# Side-chain changes in a minibinder against an EVE domain-containing protein

Our target is an EVE domain-containing protein.

Target sequence: MAYWLMKSEPEAYSWEQLVKDGSTEWDGVRNNAARLHLKAMVPGDQALFYHSGDARAVVGIMEISRGPQADGADGQWVSVQVKPVAPLAKPVTLKEMKAEPRLAEMQMIRQSRLSVSPVTDAEWAVLTGLAKG

Starting minibinder: GRQELKEALARVFETKRQLYREKREVIKREQEVTREREAAAKAGGREGIRRALRLAAEVEGLLALNDQLDAALGVLDKMQEALEDALDQ

A model of the two together, with the target as the first chain:
């Protein structure tokens, strides 16, 4: 089982919309590094749902319900299917994440334009612990 | 002073929202053109192949534009961070 962080603009597709829908295709990813991360996902992996734009906070936990398949006919780009697991007890803002020394090497912090990034087991534990506040 | 920094930050947020909207439109168009390219290639013949090549060039242009929008958003992210740091002293 691996952990990820996946960014969505709430105006385009919010956590609340994912909960209402029950599942969604996480498509439209067109960055090569993000593509490689999507290709490494397997069903049962978990991901932090991050609201980008003004919100800039992790708000929920979702699960990869189907692994990568073509997002287009030629297979250059891929998408996965996700479903919601649970909202965080409280959102964890990017400011809080940046203030936490144990998250300093987190890929999402180091590469802020990367919309899909890995999260280590240690980082997951820290971040989900901040959410219990 | 502080008020000018807050107004600059608000403008950065507004510009980022506009660029995110444009990025969504570019990706939506790329997905549409990719489907048309695949259909043209599957149809085959000289006209199908020629149309697929034109559409492939359009896809490459849309992906390049998406990269440019991402780069602009990256610059705005850095501006936002600098403004927030200035407000925090």
């Amino acid at each position: 089982m691996a952990y990820w962080l996946m960014k969505s603009e709430p105006e385009a597709y919010s956590w609340e919309q994912l909960v209402k829908d029950g599942s969604t295709e996480w498509d439209g990813v067109r960055n090569n590094a993000a593509r490689l991360h999507l290709k490494a996902m397997v069903p049962g992996d978990q991901a932090l749902f991050y609201h980008s734009g003004d919100a800039r906070a992790v708000v929920g936990i979702m699960e990869i319900s189907r692994g990568p398949q073509a997002d287009g006919a030629d297979g250059q780009w891929v998408s996965v299917q996700v479903k919601p697991v649970a909202p965080l007890a409280k959102p964890v803002t990017l400011k809080e994440m940046k203030a936490e020394p144990r998250l300093a090497e987190m890929q999402m912090i180091r590469q802020s334009r990367l919309s899909v990034s890995p999260v280590t087991d240690a980082e997951w534990a820290v971040l989900t612990g901040l959410a219990k506040g | 002073g502080r008020q000018e920094l807050k107004e600059a930050l608000a403008r950065v947020f507004e510009t980022k929202r506009q660029l995110y909207r444009e990025k969504r439109e570019v990706i939506k168009r790329e997905q549409e053109v990719t489907r048309e390219r695949e259909a043209a290639a599957k149809a085959g013949g000289r006209e199908g192949i020629r149309r697929a090549l034109r559409l492939a060039a359009e896809v490459e242009g849309l992906l390049a534009l998406n990269d440019q929008l991402d780069a602009a958003l990256g610059v705005l992210d850095k501006m936002q961070e600098a403004l927030e740091d200035a407000l925090d002293q």

Every structure and every effect on binding that we discuss is computed, and none is measured.

## I27M

We begin in the binder's first helix with I27M, and predicted affinity falls sharply. In the starting design, Ile27 rests against Gly28 in a target loop. With methionine, the binder cannot be placed reliably on the target. Glycine lets a neighbour come close to the backbone, and compact, branched isoleucine may fit that surface better than a longer, flexible chain. We keep the starting design as the parent, meaning the best design so far, on which the next change is made.

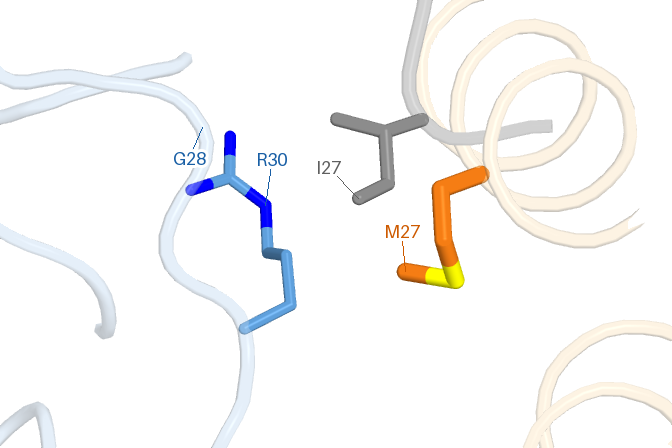
I27M beside target Gly28 and Arg30, with the old side chain in gray, the new one in orange and target residues in blue. Here and below, any dashes link polar atoms that lie close in one sampled model; some don't hold up in repeat predictions, and the text doesn't count them.

## E38V

Further along the same helix, E38V raises predicted affinity. The binder's Glu38 touches target Ala73, but it also holds a negative charge near target Asp74. Valine keeps the alanine contact without that charge, and the binder's Thr34 now settles against Asp74. Relief of repulsion is the likely explanation. We carry Val38 forward in the new parent.

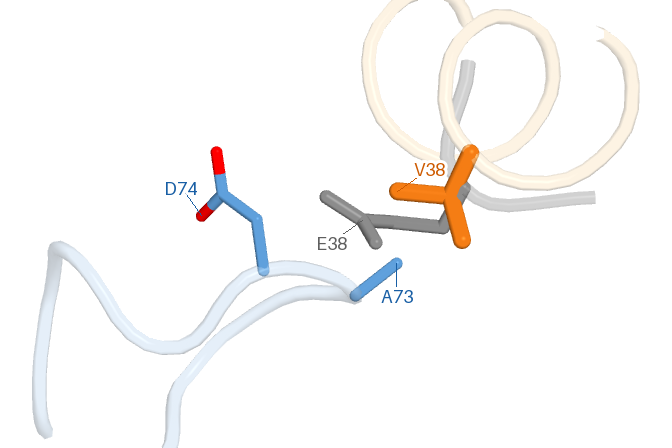
E38V next to Ala73 and Asp74 of the target.

## D88T

Now we move to the end of the second helix, where D88T leaves predicted affinity about the same. The binder's Asp88 forms a salt bridge with target Lys95, whereas threonine only grazes it. That bridge seems to contribute little, perhaps because charges at a helix end are well solvated anyway. The parent stays.

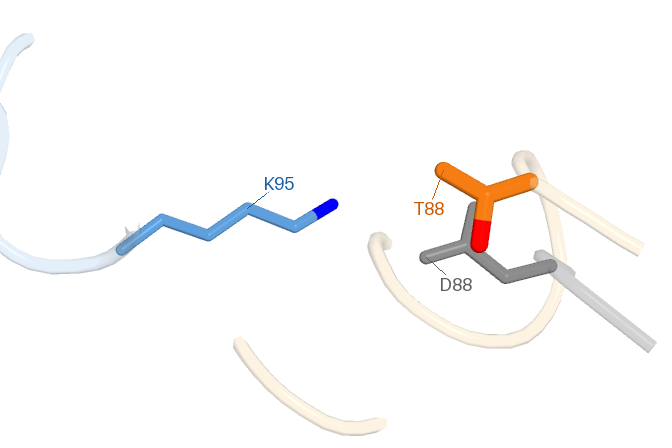
D88T with the target's Lys95.

## E30D

With E30D, in the first helix, predicted affinity falls. The binder's Glu30 both lies against the target's Arg30 and pairs with its charge. Aspartate, one methylene shorter, keeps the salt bridge but loses the packing. The bridges from binder Asp70 and Asp77 to target Arg113 also disappear, so the shorter reach may shift how the binder sits. We keep glutamate.

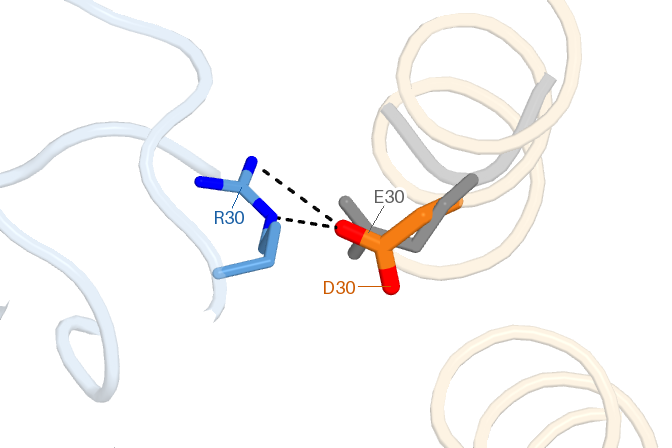
The binder's E30D change beside the target's Arg30.

## Q80Y

Predicted affinity holds roughly steady when we make Q80Y in the second helix. The binder's Gln80 leans on target Arg56, and tyrosine scarcely reaches that residue. The larger ring appears to find nothing useful to do here, and we leave it behind.

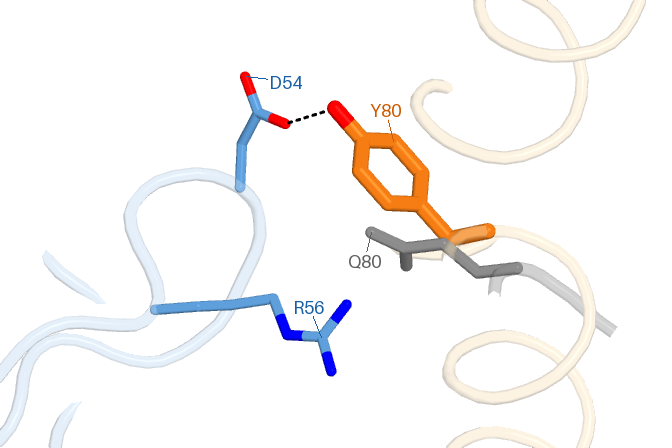
Q80Y near target Asp54 and Arg56.

## Y20L

Back in the first helix, Y20L lowers predicted affinity. The binder's Tyr20 sits against target Glu9, and so does leucine, but the salt bridge between binder Asp70 and target Arg113 is lost. Leucine's shape may disturb the neighbouring arrangement, although the local contact does not explain the fall. Tyr20 stays.

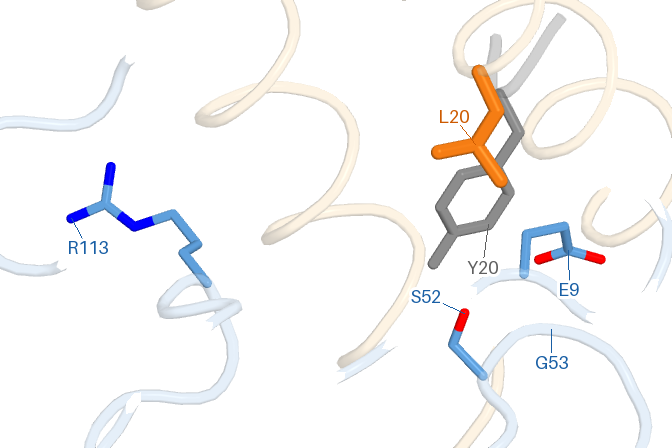
Y20L among target Glu9, Ser52, Gly53 and Arg113.

## E30N

Next comes E30N, and predicted affinity falls a long way. The variant has no dependable bound structure to inspect. Asparagine is shorter than the binder's Glu30 and has no charge to offer target Arg30. Taken with the smaller loss for aspartate, this suggests that both reach and negative charge matter, so glutamate remains.

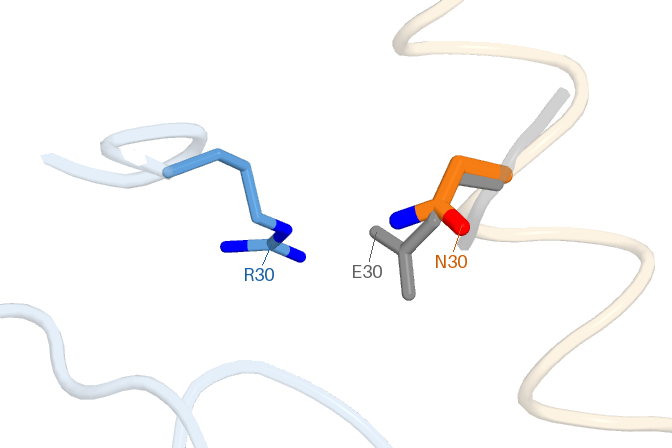
E30N, laid onto the parent's pose, beside target Arg30.

## V38L

V38L brings a fall in predicted affinity. Leucine touches both Ala73 and Asp74 of the target, where the parent's valine touches only Ala73, but the binder's Thr34 loses its contact with Asp74. The extra bulk may hold this loop away from the helix. Notice that a side chain can touch more of the target while the design does worse. We keep valine.

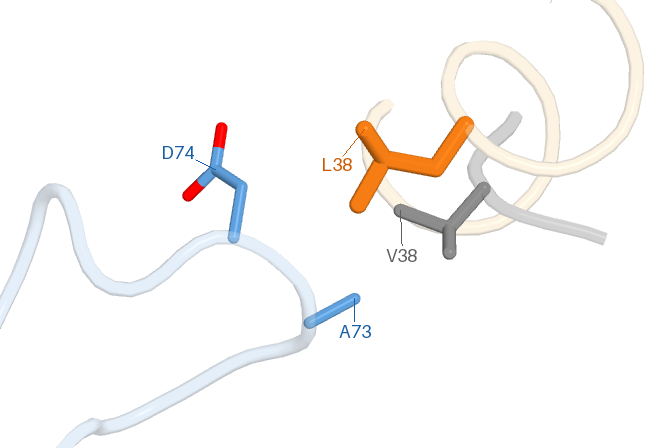
V38L against target Ala73 and Asp74.

## R24M

Predicted affinity also falls with R24M, in the first helix. The binder's Arg24 makes a salt bridge with target Glu9 and lies against target Ala12. Methionine preserves the nonpolar contact but cannot pair with the acid, and the bridges from binder Asp70 and Asp77 to target Arg113 go too. The positive charge probably helps position the binder, and we retain it.

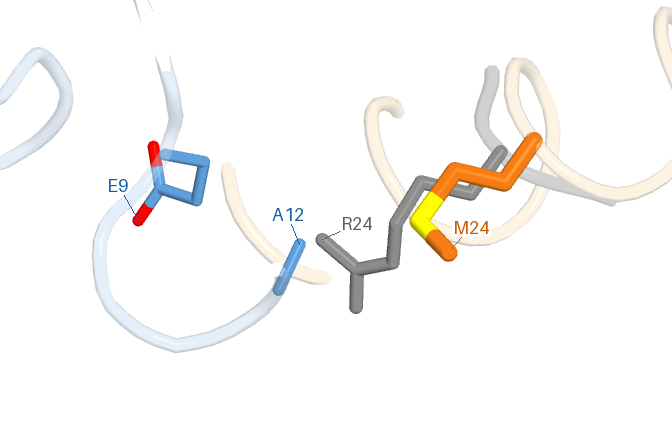
R24M with Glu9 and Ala12 of the target.

## V38P

When we try V38P, predicted affinity goes down. Proline still touches target Ala73, but the binder's Thr34 trades its contact with target Asp74 for one with Gly72. Proline lacks the backbone hydrogen that a helix uses for hydrogen bonding, so a local distortion could account for that shift. The parent is unchanged.

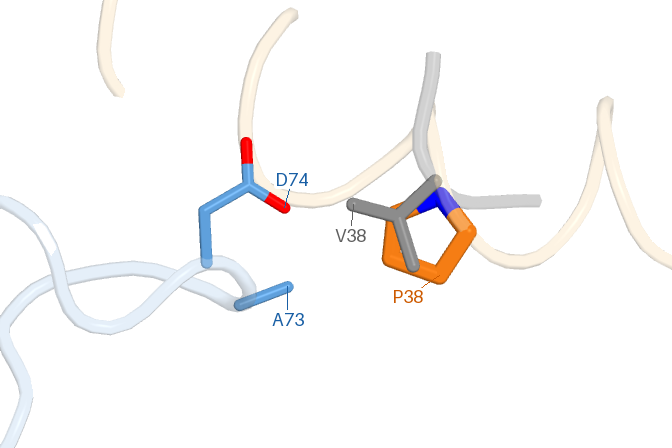
V38P beside the target's Ala73 and Asp74.

## D77P

In the second helix, D77P makes predicted affinity fall steeply. The parent's Asp77 forms a salt bridge with target Arg113, while the variant finds no convincing placement. Proline removes the charge and probably bends the helix, and this trial cannot separate those effects. We keep Asp77.

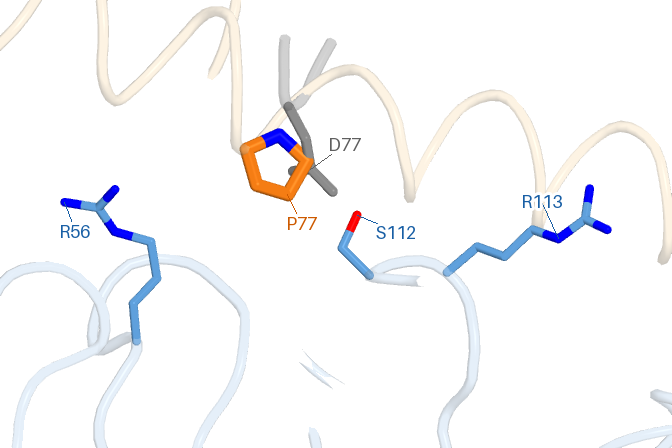
D77P with target Arg56, Ser112 and Arg113.

## Q80F

Q80F makes little difference to predicted affinity. Phenylalanine lies against target Arg56, as the binder's Gln80 does. Aromatic rings can interact well with arginine, but neither ring tried here offers a predicted advantage, so we stay with glutamine.

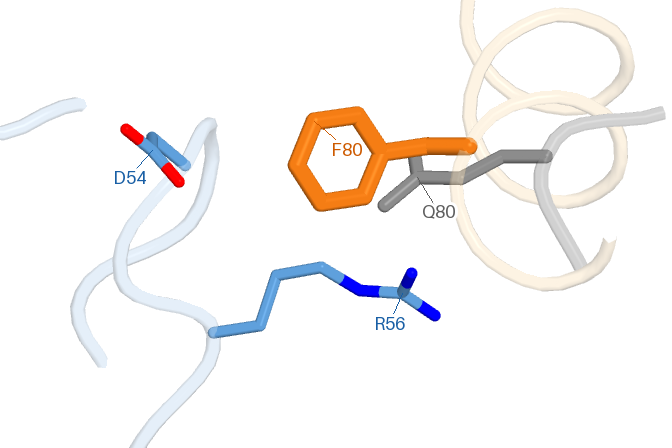
Q80F alongside target Asp54 and Arg56.

## E84H

One turn further on, E84H leaves predicted affinity essentially level. The salt bridge from binder Glu84 to target Arg56 gives way to simple packing by histidine, while binder Gln80 gains a hydrogen bond to target Asp54. The loss and gain may offset each other, or both may be small. Glu84 stays in the parent.

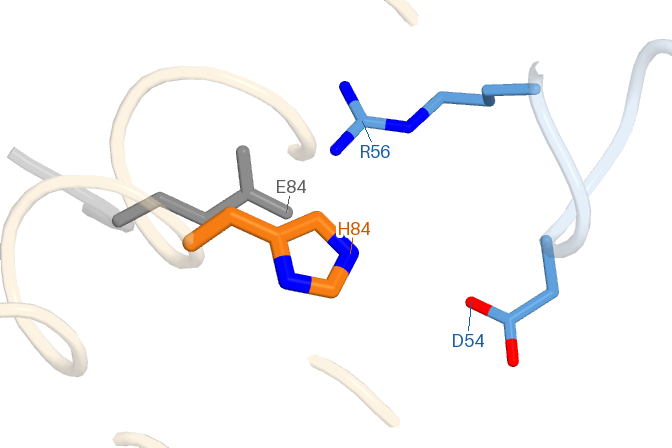
E84H near the target's Asp54 and Arg56.

## Y20T

With Y20T, predicted affinity is about unchanged. Threonine keeps the contact that binder Tyr20 makes with target Glu9. Recall that leucine keeps it too, yet does worse, so losing the ring cannot by itself explain that result. Threonine's polarity, or the survival of the bridge from binder Asp70 to target Arg113, may make the difference. We continue with tyrosine.

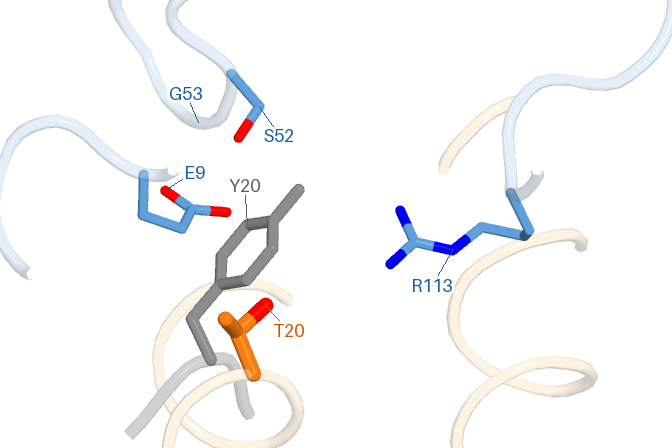
Y20T surrounded by target Glu9, Ser52, Gly53 and Arg113.

## D70K

D70K reverses a charge in the second helix, and predicted affinity falls. In the parent, Asp70 pairs with target Arg113. The lysine variant's placement is too uncertain for us to read contacts, but repulsion between two positive side chains is a reasonable inference. We keep aspartate.

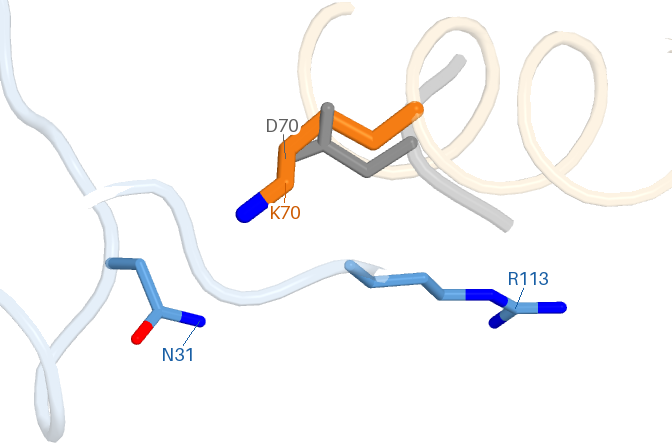
D70K with target Asn31 and Arg113.

## V38R

A large fall in predicted affinity follows V38R. The parent's Val38 rests on target Ala73, and with arginine we get no trustworthy complex. You might expect a positive charge to suit nearby target Asp74. However, leucine already hints that room is limited, and arginine may simply be too long. Valine stays.

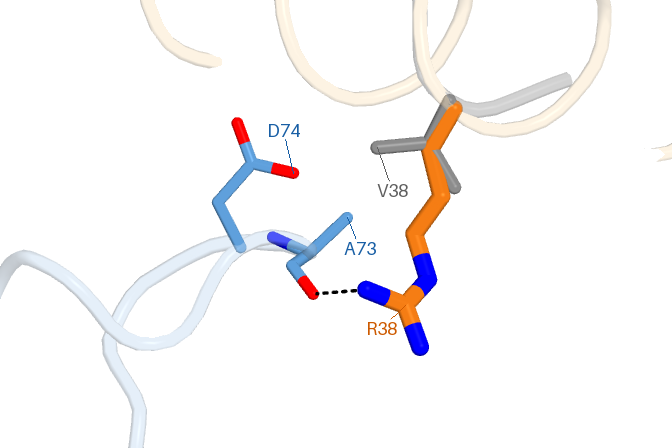
V38R near target Ala73 and Asp74.

## R37K

At the neighbouring position, R37K gives a rise in predicted affinity. Both arginine and lysine form a salt bridge from the binder to target Asp74, so the contacts do not explain the gain. Lysine's smaller charged group may fit more easily beside this loop. Lys37 joins Val38 in the new parent.

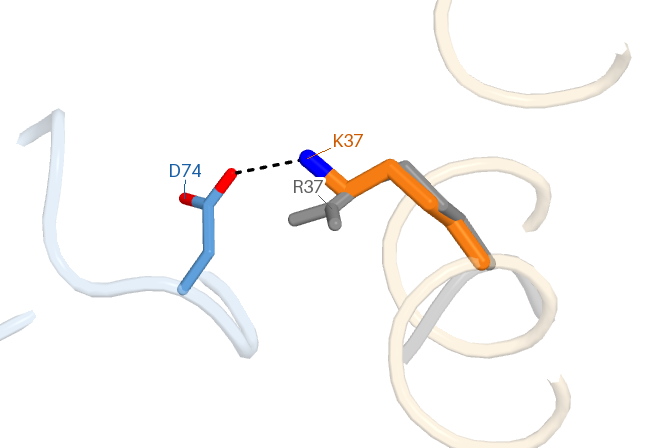
R37K facing the target's Asp74.

## E81D

In the second helix we make E81D, and predicted affinity rises substantially. The binder's Glu81 pairs with target Lys98, whereas aspartate pairs with both Lys98 and Arg56. Binder Asp77 also gains a bridge to target Arg56, and binder Gln80 gains a hydrogen bond to the backbone of target Asp54.

The shorter acid seems to let this stretch of helix organize a network around Arg56. The same shortening hurts at binder position 30, so the useful length evidently depends on where the partners sit. We carry Asp81 forward.

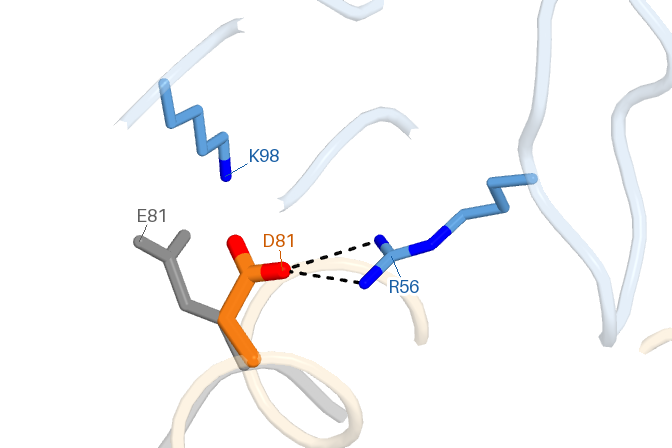
E81D with target Arg56 and Lys98.

## T34R

With T34R, in the first helix, predicted affinity falls. The parent's Thr34 fits against target Ala73 and Asp74. Arginine touches target Asp74 and Gln76 and adds a salt bridge to Asp74, but gives up Ala73. Since binder Lys37 already pairs with that acid, a second positive charge may not repay the loss of a close fit. We keep threonine.

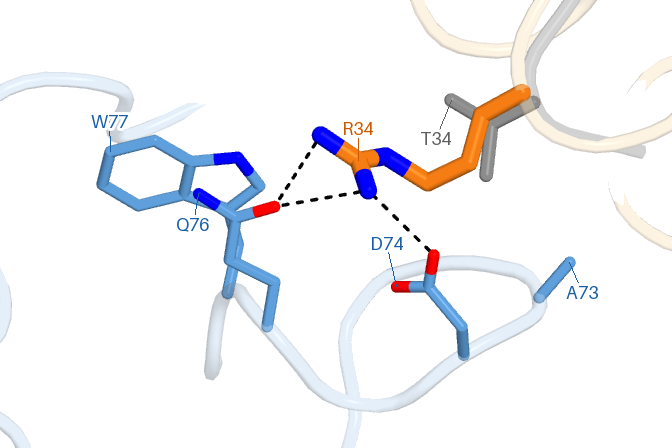
T34R among target Ala73, Asp74, Gln76 and Trp77.

## E38V, R37K and E81D together

The best design of the series combines these three changes. Its predicted affinity is far above that of the start, and its interface is modelled with confidence.

Final sequence: GRQELKEALARVFETKRQLYREKREVIKREQEVTREKVAAAKAGGREGIRRALRLAAEVEGLLALNDQLDAALGVLDKMQDALEDALDQ

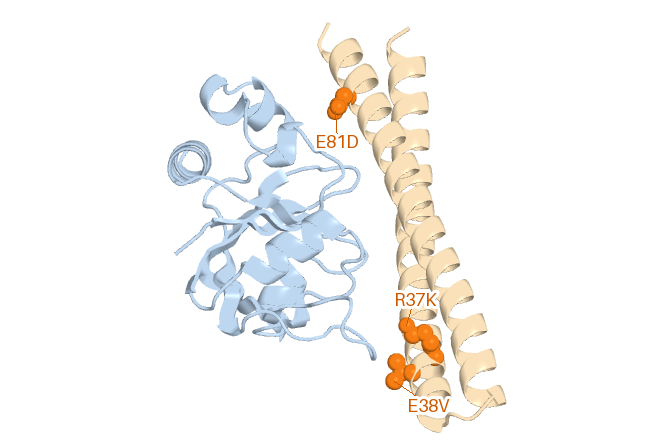
The whole final complex, with the target in pale blue, the binder in pale orange and the side chains changed by R37K, E38V and E81D as orange spheres.

So what does this target want from a binder? Along the first helix, the predictions favor matched charges: Arg24 for target Glu9, the full length of Glu30 for target Arg30, and Lys37 for target Asp74. They also favor compact, uncharged side chains against the target's loops, with Ile27 at target Gly28, and Thr34 and Val38 at target Ala73 and Asp74.

Along the second helix, they favor acids facing the target's basic residues, especially a short Asp81 that reaches both Arg56 and Lys98, supported by Asp77. Binder positions 80, 84 and 88 tolerate the replacements tried, though those trials precede Asp81. Position 20 accepts tyrosine or threonine more readily than leucine.

The predictions argue against proline at binder positions 38 and 77, longer side chains at 27, 34 and 38, and removing the charge at 24 or 30. They also disfavor placing like charges together, whether a binder acid beside target Asp74 or a binder lysine beside target Arg113.